Nanobody substitutions against a Tyr recombinase domain-containing protein

Target, a Tyr recombinase domain-containing protein from Sphingomonadales: MLEIDEIRDSLKPARRGSKQPALIEVGELLEFQNVVDRSTSSLVVKLASRLLALTLVRIGVLRTALWSEFEGIDWDKPDSIPNAPIWRIPSSRMKLDVEDKGNAAFGHDVPLPHQAVEVLRALYPLTGRFELLFPSTKSWREPISDAALSSVYKRMGGGRYKNVMVPHGWRSSFSTIMNERAAELERDGDRMVIDMVLAHVPPGVSASEWSYNRSRYRKPRGALIQIWADLTTRGLLPADELVTRYLSGSLADRQ

Starting nanobody, numbered sequentially: QLQLVESGGGLVQPGGSLRLSCEASGFTVSTSSMGWYRQAPGKQRELVAFIFDNGPTIYADSVKGRFTISRDNAKNTVYLQMNSLRPEDTAIYYCAKIGDRLYFTGRNVIEYWGKGTPVTVSS

Modelled complex:
Amino acid sequence: MLEIDEIRDSLKPARRGSKQPALIEVGELLEFQNVVDRSTSSLVVKLASRLLALTLVRIGVLRTALWSEFEGIDWDKPDSIPNAPIWRIPSSRMKLDVEDKGNAAFGHDVPLPHQAVEVLRALYPLTGRFELLFPSTKSWREPISDAALSSVYKRMGGGRYKNVMVPHGWRSSFSTIMNERAAELERDGDRMVIDMVLAHVPPGVSASEWSYNRSRYRKPRGALIQIWADLTTRGLLPADELVTRYLSGSLADRQ
Amino acid sequence: QLQLVESGGGLVQPGGSLRLSCEASGFTVSTSSMGWYRQAPGKQRELVAFIFDNGPTIYADSVKGRFTISRDNAKNTVYLQMNSLRPEDTAIYYCAKIGDRLYFTGRNVIEYWGKGTPVTVSS
Repeated sequence: MLEIDEIRDSLKPARRGSKQPALIEVGELLEFQNVVDRSTSSLVVKLASRLLALTLVRIGVLRTALWSEFEGIDWDKPDSIPNAPIWRIPSSRMKLDVEDKGNAAFGHDVPLPHQAVEVLRALYPLTGRFELLFPSTKSWREPISDAALSSVYKRMGGGRYKNVMVPHGWRSSFSTIMNERAAELERDGDRMVIDMVLAHVPPGVSASEWSYNRSRYRKPRGALIQIWADLTTRGLLPADELVTRYLSGSLADRQ
Repeated sequence: QLQLVESGGGLVQPGGSLRLSCEASGFTVSTSSMGWYRQAPGKQRELVAFIFDNGPTIYADSVKGRFTISRDNAKNTVYLQMNSLRPEDTAIYYCAKIGDRLYFTGRNVIEYWGKGTPVTVSS
């Protein structure tokens, strides 16, 4: 058991109570994202970072995302109103036992805040003709590496964020900030919804039971994710403006 | 052997129109992402309009509703239709081709620039 857990992909989330590098103040996350946007990383990687922040999925799920997994968005009409936009993550890509990965009922539906739809619409002209949202430079059929975001986070800002914020840290940031908000607003029920957003399986609950419970809480999950998206994109460049400035050569701070 | 040849620039009065042409050789316009950029005296080169290989277009805020980018695949040419021209549109206009590595490069996204065509909007 311990050997197997150590061999498995590092996509597993941190357990409650273990330390993961993460920024825990909204203002710090806003500045962090500004630094990503102005870094020398590619536009696809910048958009990947923002989508990770807005969807709170594990990096392995993000990097392997397929365009076919997104519903409710008309890609040919970028000004159209989305129709209940959602990311349907199949069970095979969830952190589950091998047998459960084959069971379609154990998938995870992620309600998309409007800022995530904006990222997807900005990304579509770049990679929409491929199967993958985030294809690799070396092979269009392979996703960006599992180190693509962590490398940017380590080097950007003169190394300021090394060991301070990692891609998995977005999930800890969300949990910390939204639980603090819940306590401040006396919203006792938010803790369960936060765990559902993160696809955490509570002790003593089967994966099938928890997947069923999450599906019944889509509206509360969507509302909470939308509040998070509003907090963490306040004052950032809109995703389509990132594309415009990137194409102009005016986005990065340094030569 | 890749070449971009801009034409159609000139002197025009405010409120007038011009159509810029960019004839490409050495590659196929219909499967390329291409754009128009401009540089006014003393300013940095900026994006004006862009068309992706799969069809979507982007415009700078300052030209939205006035400028239209299009392509004619039979002529291997990209156009910029510029309407309601203003003195601040005065610049050298450059056609540009994006490389296939659009999303993998930081600052050097443009594979090739044309020589430019001057546009002067003066009353």

Every structure and binding outcome described here was computed, not measured.

1. The first mutant combined N54→Y and I58→W in CDR2 with L102→I in CDR3, and was predicted to be very harmful. N54 had brushed target Y124 and P125, I58 had grazed target V243, T244 and L247, and the L102 backbone had hydrogen-bonded to target Y246. The mutant could not be placed reliably. The larger rings may have crowded the interface, but no substitution could be blamed individually.

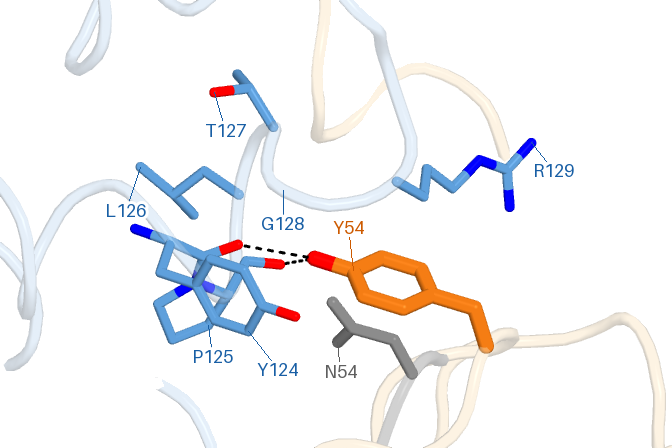
N54→Y near target Y124, P125 and R129, with the old side chain gray, the new one orange and target residues blue. Here and below, any dashes link polar atoms that lie close in one sampled model; a bond that most other predictions lack is treated as absent in the text.

2. Together, F52→V in CDR2 and Y103→F and T105→H in CDR3 were predicted to do severe harm. In the parent, F52 had packed against target P125 and L126, whereas Y103 and T105 made only glancing contacts. No dependable pose emerged. Losing the ring over that nonpolar patch was a plausible cause, though not isolated here.

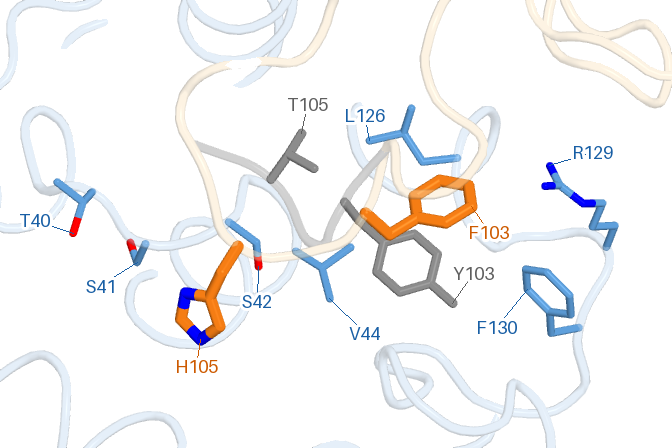
Y103→F and T105→H near target S42, V44 and L126.

3. F52→Q alone was predicted to be very harmful. A flexible, polar amide replaced the ring that had rested on target P125 and L126, and the binding pose became uncertain. This suggested that the patch needed a hydrophobic partner.

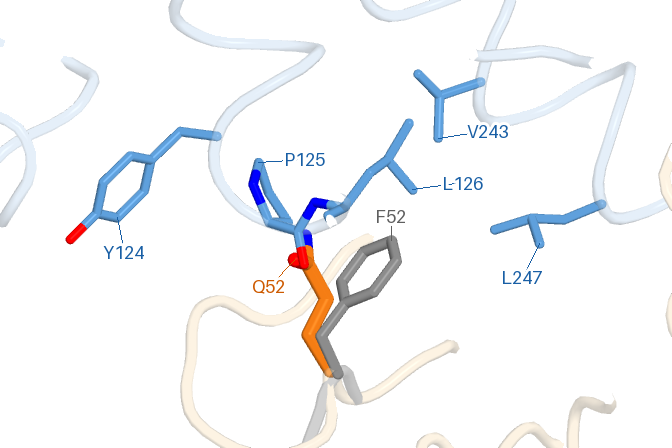
F52→Q, laid onto the parent's pose, near target P125, L126 and L247.

4. The CDR3 substitutions D100→P, R101→P and Y103→A were predicted to be harmless but brought no gain, so the parent stayed. Position 100 remained uninvolved, P101 grazed target R129, and A103 gave up the tyrosine's light contacts. The pose shifted, bringing binder Y37 and W113 against target L251 and letting the R107 backbone hydrogen-bond to target Y246. Gains and losses may have cancelled.

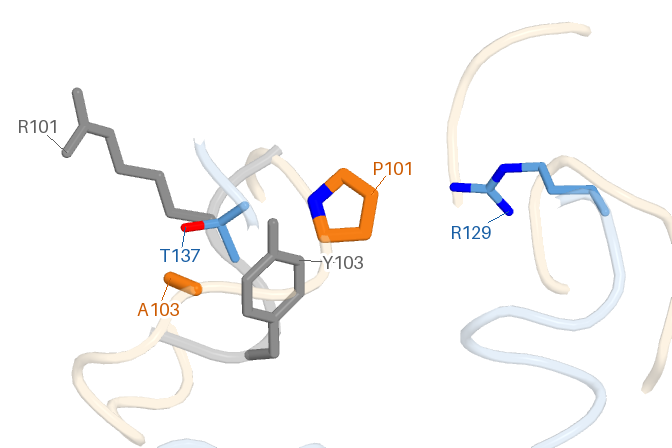
Y103→A and R101→P near target R129 and T137, with the parent laid onto the new pose.

5. P56→A in CDR2 was predicted to be neutral and was not kept. Alanine lay against target P125 as proline had, and binder D53 added packing on its salt-bridge partner, target R129. The proline ring therefore seemed dispensable.

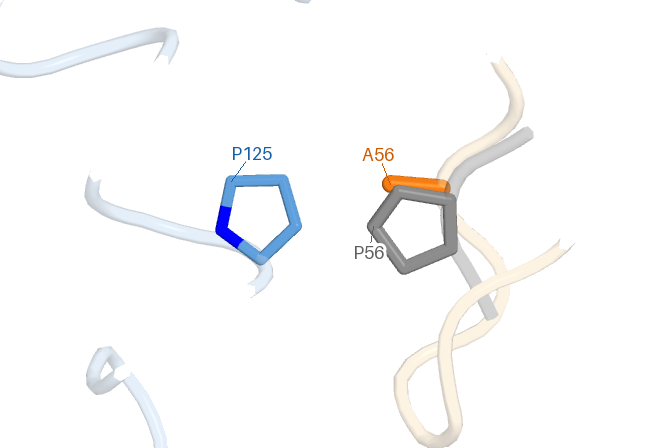
P56→A beside target P125.

6. A mutant carrying F104→D, G106→H and R107→Q in CDR3 came out as harmless in the prediction, leaving the parent in place. D104 still packed on target T137, H106 traded a backbone hydrogen bond to target Y246 for packing, and Q107 lost faint contacts with target D253 and R254. CDR2 may have compensated, as D53 packed on target R129 and N54 hydrogen-bonded to the backbone of target Y124.

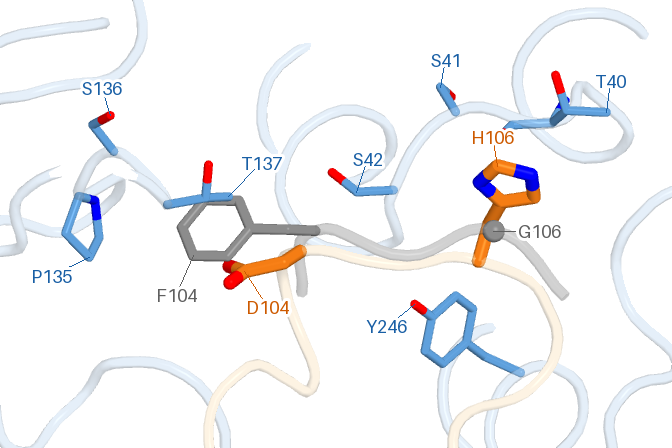
F104→D and G106→H near target S42, T137 and Y246.

7. P56→I in CDR2, with Y103→V and T105→G in CDR3, was predicted to be helpful, and this mutant became the parent. I56 reached target Y124 as well as P125, and binder D53 gained packing on target R129. The smaller V103 and G105 only skimmed the surface around target S42. Wider hydrophobic coverage and a less bulky CDR3 could each have contributed.

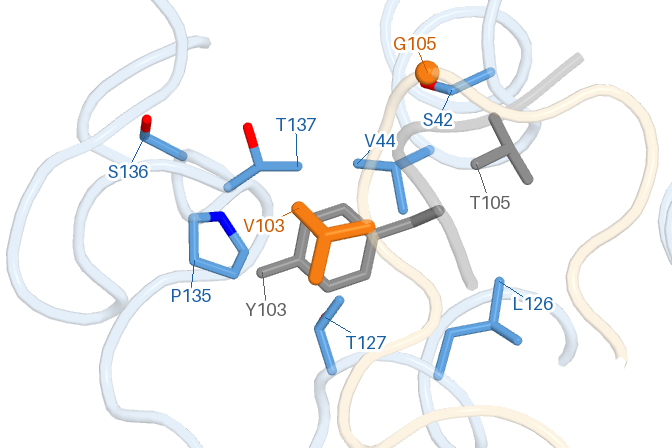
Y103→V and T105→G near target S42, V44, L126 and T137.

8. For S33→D in CDR1, the predicted effect was very harmful. Serine had made no lasting target contact, and the mutant had no trustworthy pose, so contacts did not explain the loss. One possibility was that a charge was poorly accommodated beside the binding loops.

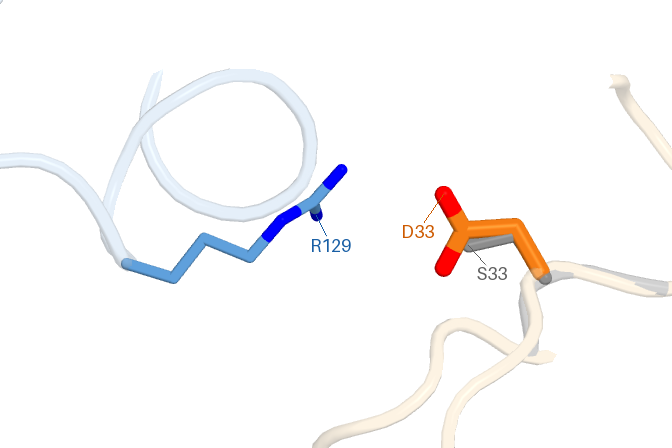
S33→D, laid onto the parent's pose, near target R129.

9. G106→D in CDR3 was predicted to be harmless, with no advantage, and was dropped. The glycine's backbone hydrogen bond to target Y246 gave way to slight contact with target T40 and Y246, suggesting that this bond was not essential.

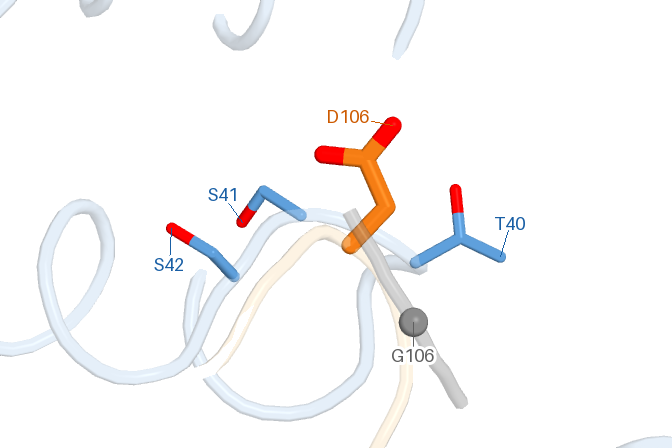
G106→D near target T40, S41 and S42.

10. Combining I58→V in CDR2 with R101→H and V109→P in CDR3 was predicted to help, and all three were carried forward. V109 had rested on target Y246, while P109 covered both Y246 and L247. Binder positions 58 and 47 lost their packing on target L247, G106 lost its bond to target Y246, and position 101 still had no stable contact. Proline may have stiffened the loop while supplying a nonpolar surface, but its share was not isolated.

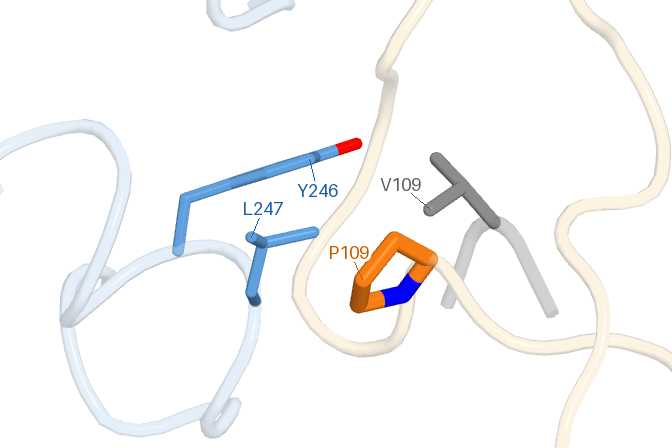
V109→P beside target Y246 and L247.

11. I98→G, at the start of CDR3, was predicted to be helpful and gave the new parent. Isoleucine had only grazed target L247, and glycine made no persistent contact. The pose shifted, however: binder V103 and F104 gained packing on target F130, and binder L47 regained target L247. Meanwhile F52 left target L126, and the G105 backbone lost a hydrogen bond to target Y246. The benefit was probably indirect, with extra room or flexibility letting CDR3 settle against an aromatic surface.

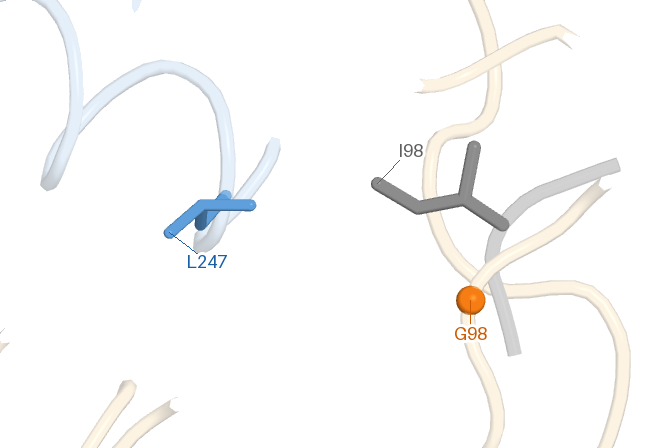
I98→G near target L247.

12. In CDR3, V103→Y, R107→W and P109→E were jointly predicted to be very harmful. V103 had packed on target L126, R129 and F130, but tyrosine kept only L126. The charged E109 lost proline's hold on target Y246 and L247, and the backbone hydrogen bond between binder G105 and target L43 disappeared. These losses apparently outweighed the gains: W107 removed a like charge near target R254 and lay on target Y246, and F52 recovered target L126.

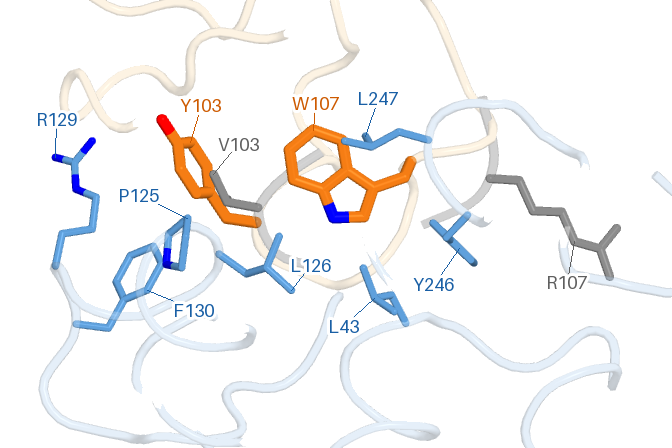
V103→Y and R107→W near target L126, R129, F130 and Y246.

13. F52→W in CDR2 was predicted to be harmful. Tryptophan kept phenylalanine's packing on target P125 and L247 and added L126, so the contacts did not account for the result. The larger ring may have fitted less comfortably between the two target helices.

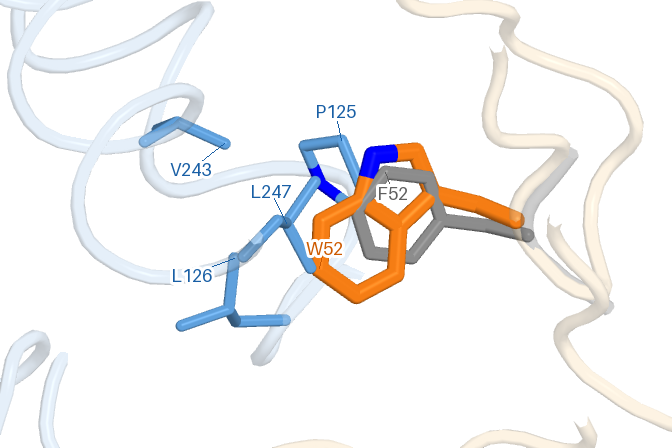
F52→W near target P125, L126 and L247.

14. The prediction for G105→T in CDR3 was harmful. Glycine's backbone had hydrogen-bonded to that of target L43, whereas threonine's bonded to target Y246. Binder G106 lost its own bond to Y246, and V103 and F104 came away from target F130, although F52 regained target L126. A branched residue probably disfavored the loop shape that glycine allowed.

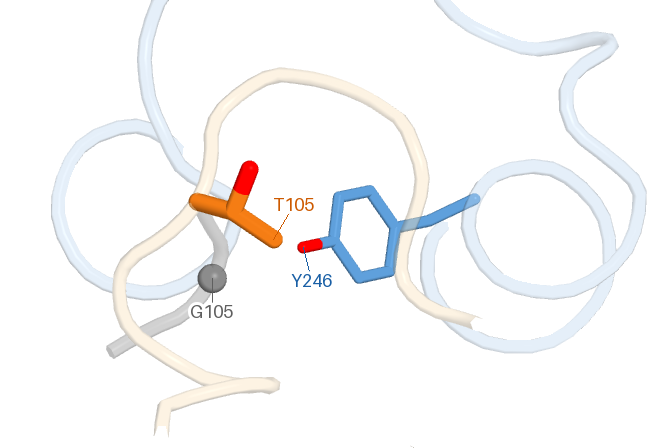
G105→T near target Y246, with the parent laid onto the new pose.

15. D53→R, a charge reversal in CDR2, was predicted to be harmless but no improvement, and the parent was retained. The salt bridge to target R129 became a packing contact between like charges, and binder F104 lost target F130 and W140. Arginines can stack despite their charge, which may have offset those losses.

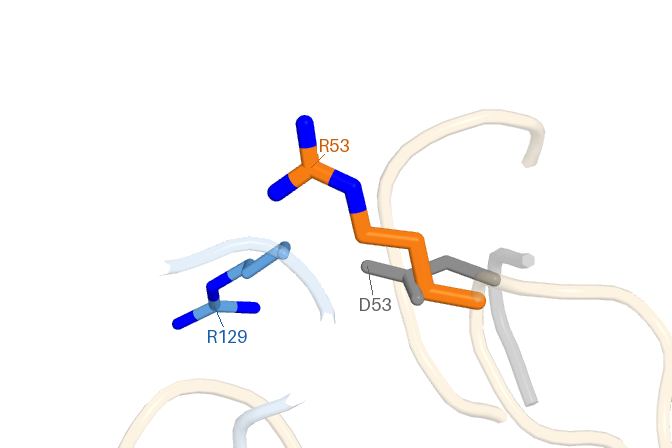
D53→R beside target R129.

16. L102→I, G105→I and P109→Y, all in CDR3, were predicted to be strongly harmful. Position 102 stayed in marginal contact, while Y109 kept target Y246 and L247, added G249, and hydrogen-bonded to the target backbone at S248 and G249. The backbone bond of position 105 switched from target L43 to Y246, V103 lost target F130, and F104 lost target S136 and W140. The resemblance to G105→T pointed toward position 105 without clearing the other substitutions.

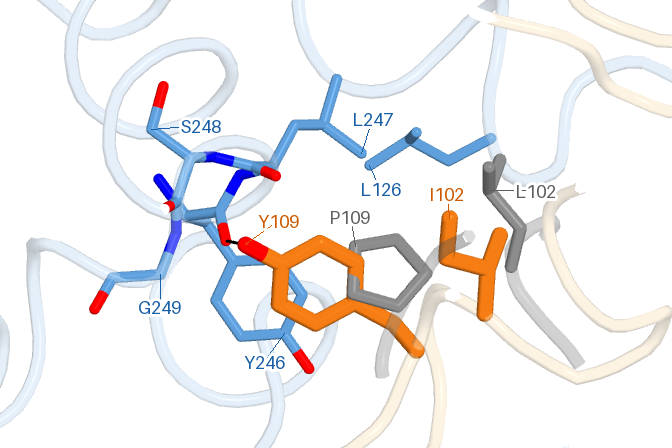
P109→Y and L102→I near target L126, Y246, L247 and G249.

The best design was mutant 11, which was predicted to bind far better than the starting nanobody and had a confidently modelled interface. It carried P56→I, I58→V, I98→G, R101→H, Y103→V, T105→G and V109→P.

Final nanobody: QLQLVESGGGLVQPGGSLRLSCEASGFTVSTSSMGWYRQAPGKQRELVAFIFDNGITVYADSVKGRFTISRDNAKNTVYLQMNSLRPEDTAIYYCAKGGDHLVFGGRNPIEYWGKGTPVTVSS

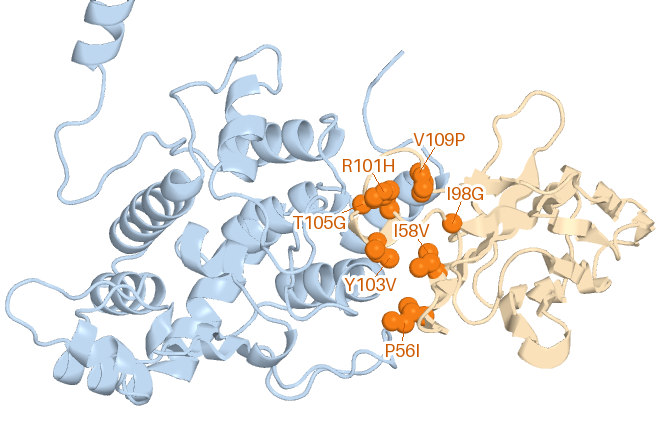
The final complex, with the target pale blue, the binder pale orange and side chains that differ from the start as orange spheres.

The predictions favored a largely hydrophobic interface. Target L247 was surrounded by binder Y37, L47, F50, F52 and P109, with Y37 also hydrogen-bonding to its backbone. Nearby, L47 and V58 covered target T244, and P109 lay on target Y246. Target P125 was held by F52, where phenylalanine fared better than glutamine or tryptophan, and by the aliphatic I56, which also reached target Y124.

In CDR3, the predictions favored glycine at 98 and 105, each supported by a single substitution. In that arrangement, the backbones of G105 and G106 bonded to target L43 and Y246 respectively, the compact V103 met target L126, R129 and F130, and the F104 ring spread over target F130, P135 to T137 and W140. The salt bridge from binder D53 appeared optional. Like charges remained between binder D61 and target E241 and between binder R107 and target R254, and neither was tested alone. The predictions argued against aspartate at binder position 33, a polar or oversized residue at 52, branched side chains at 105, and combinations that enlarged V103 or G105 while replacing P109.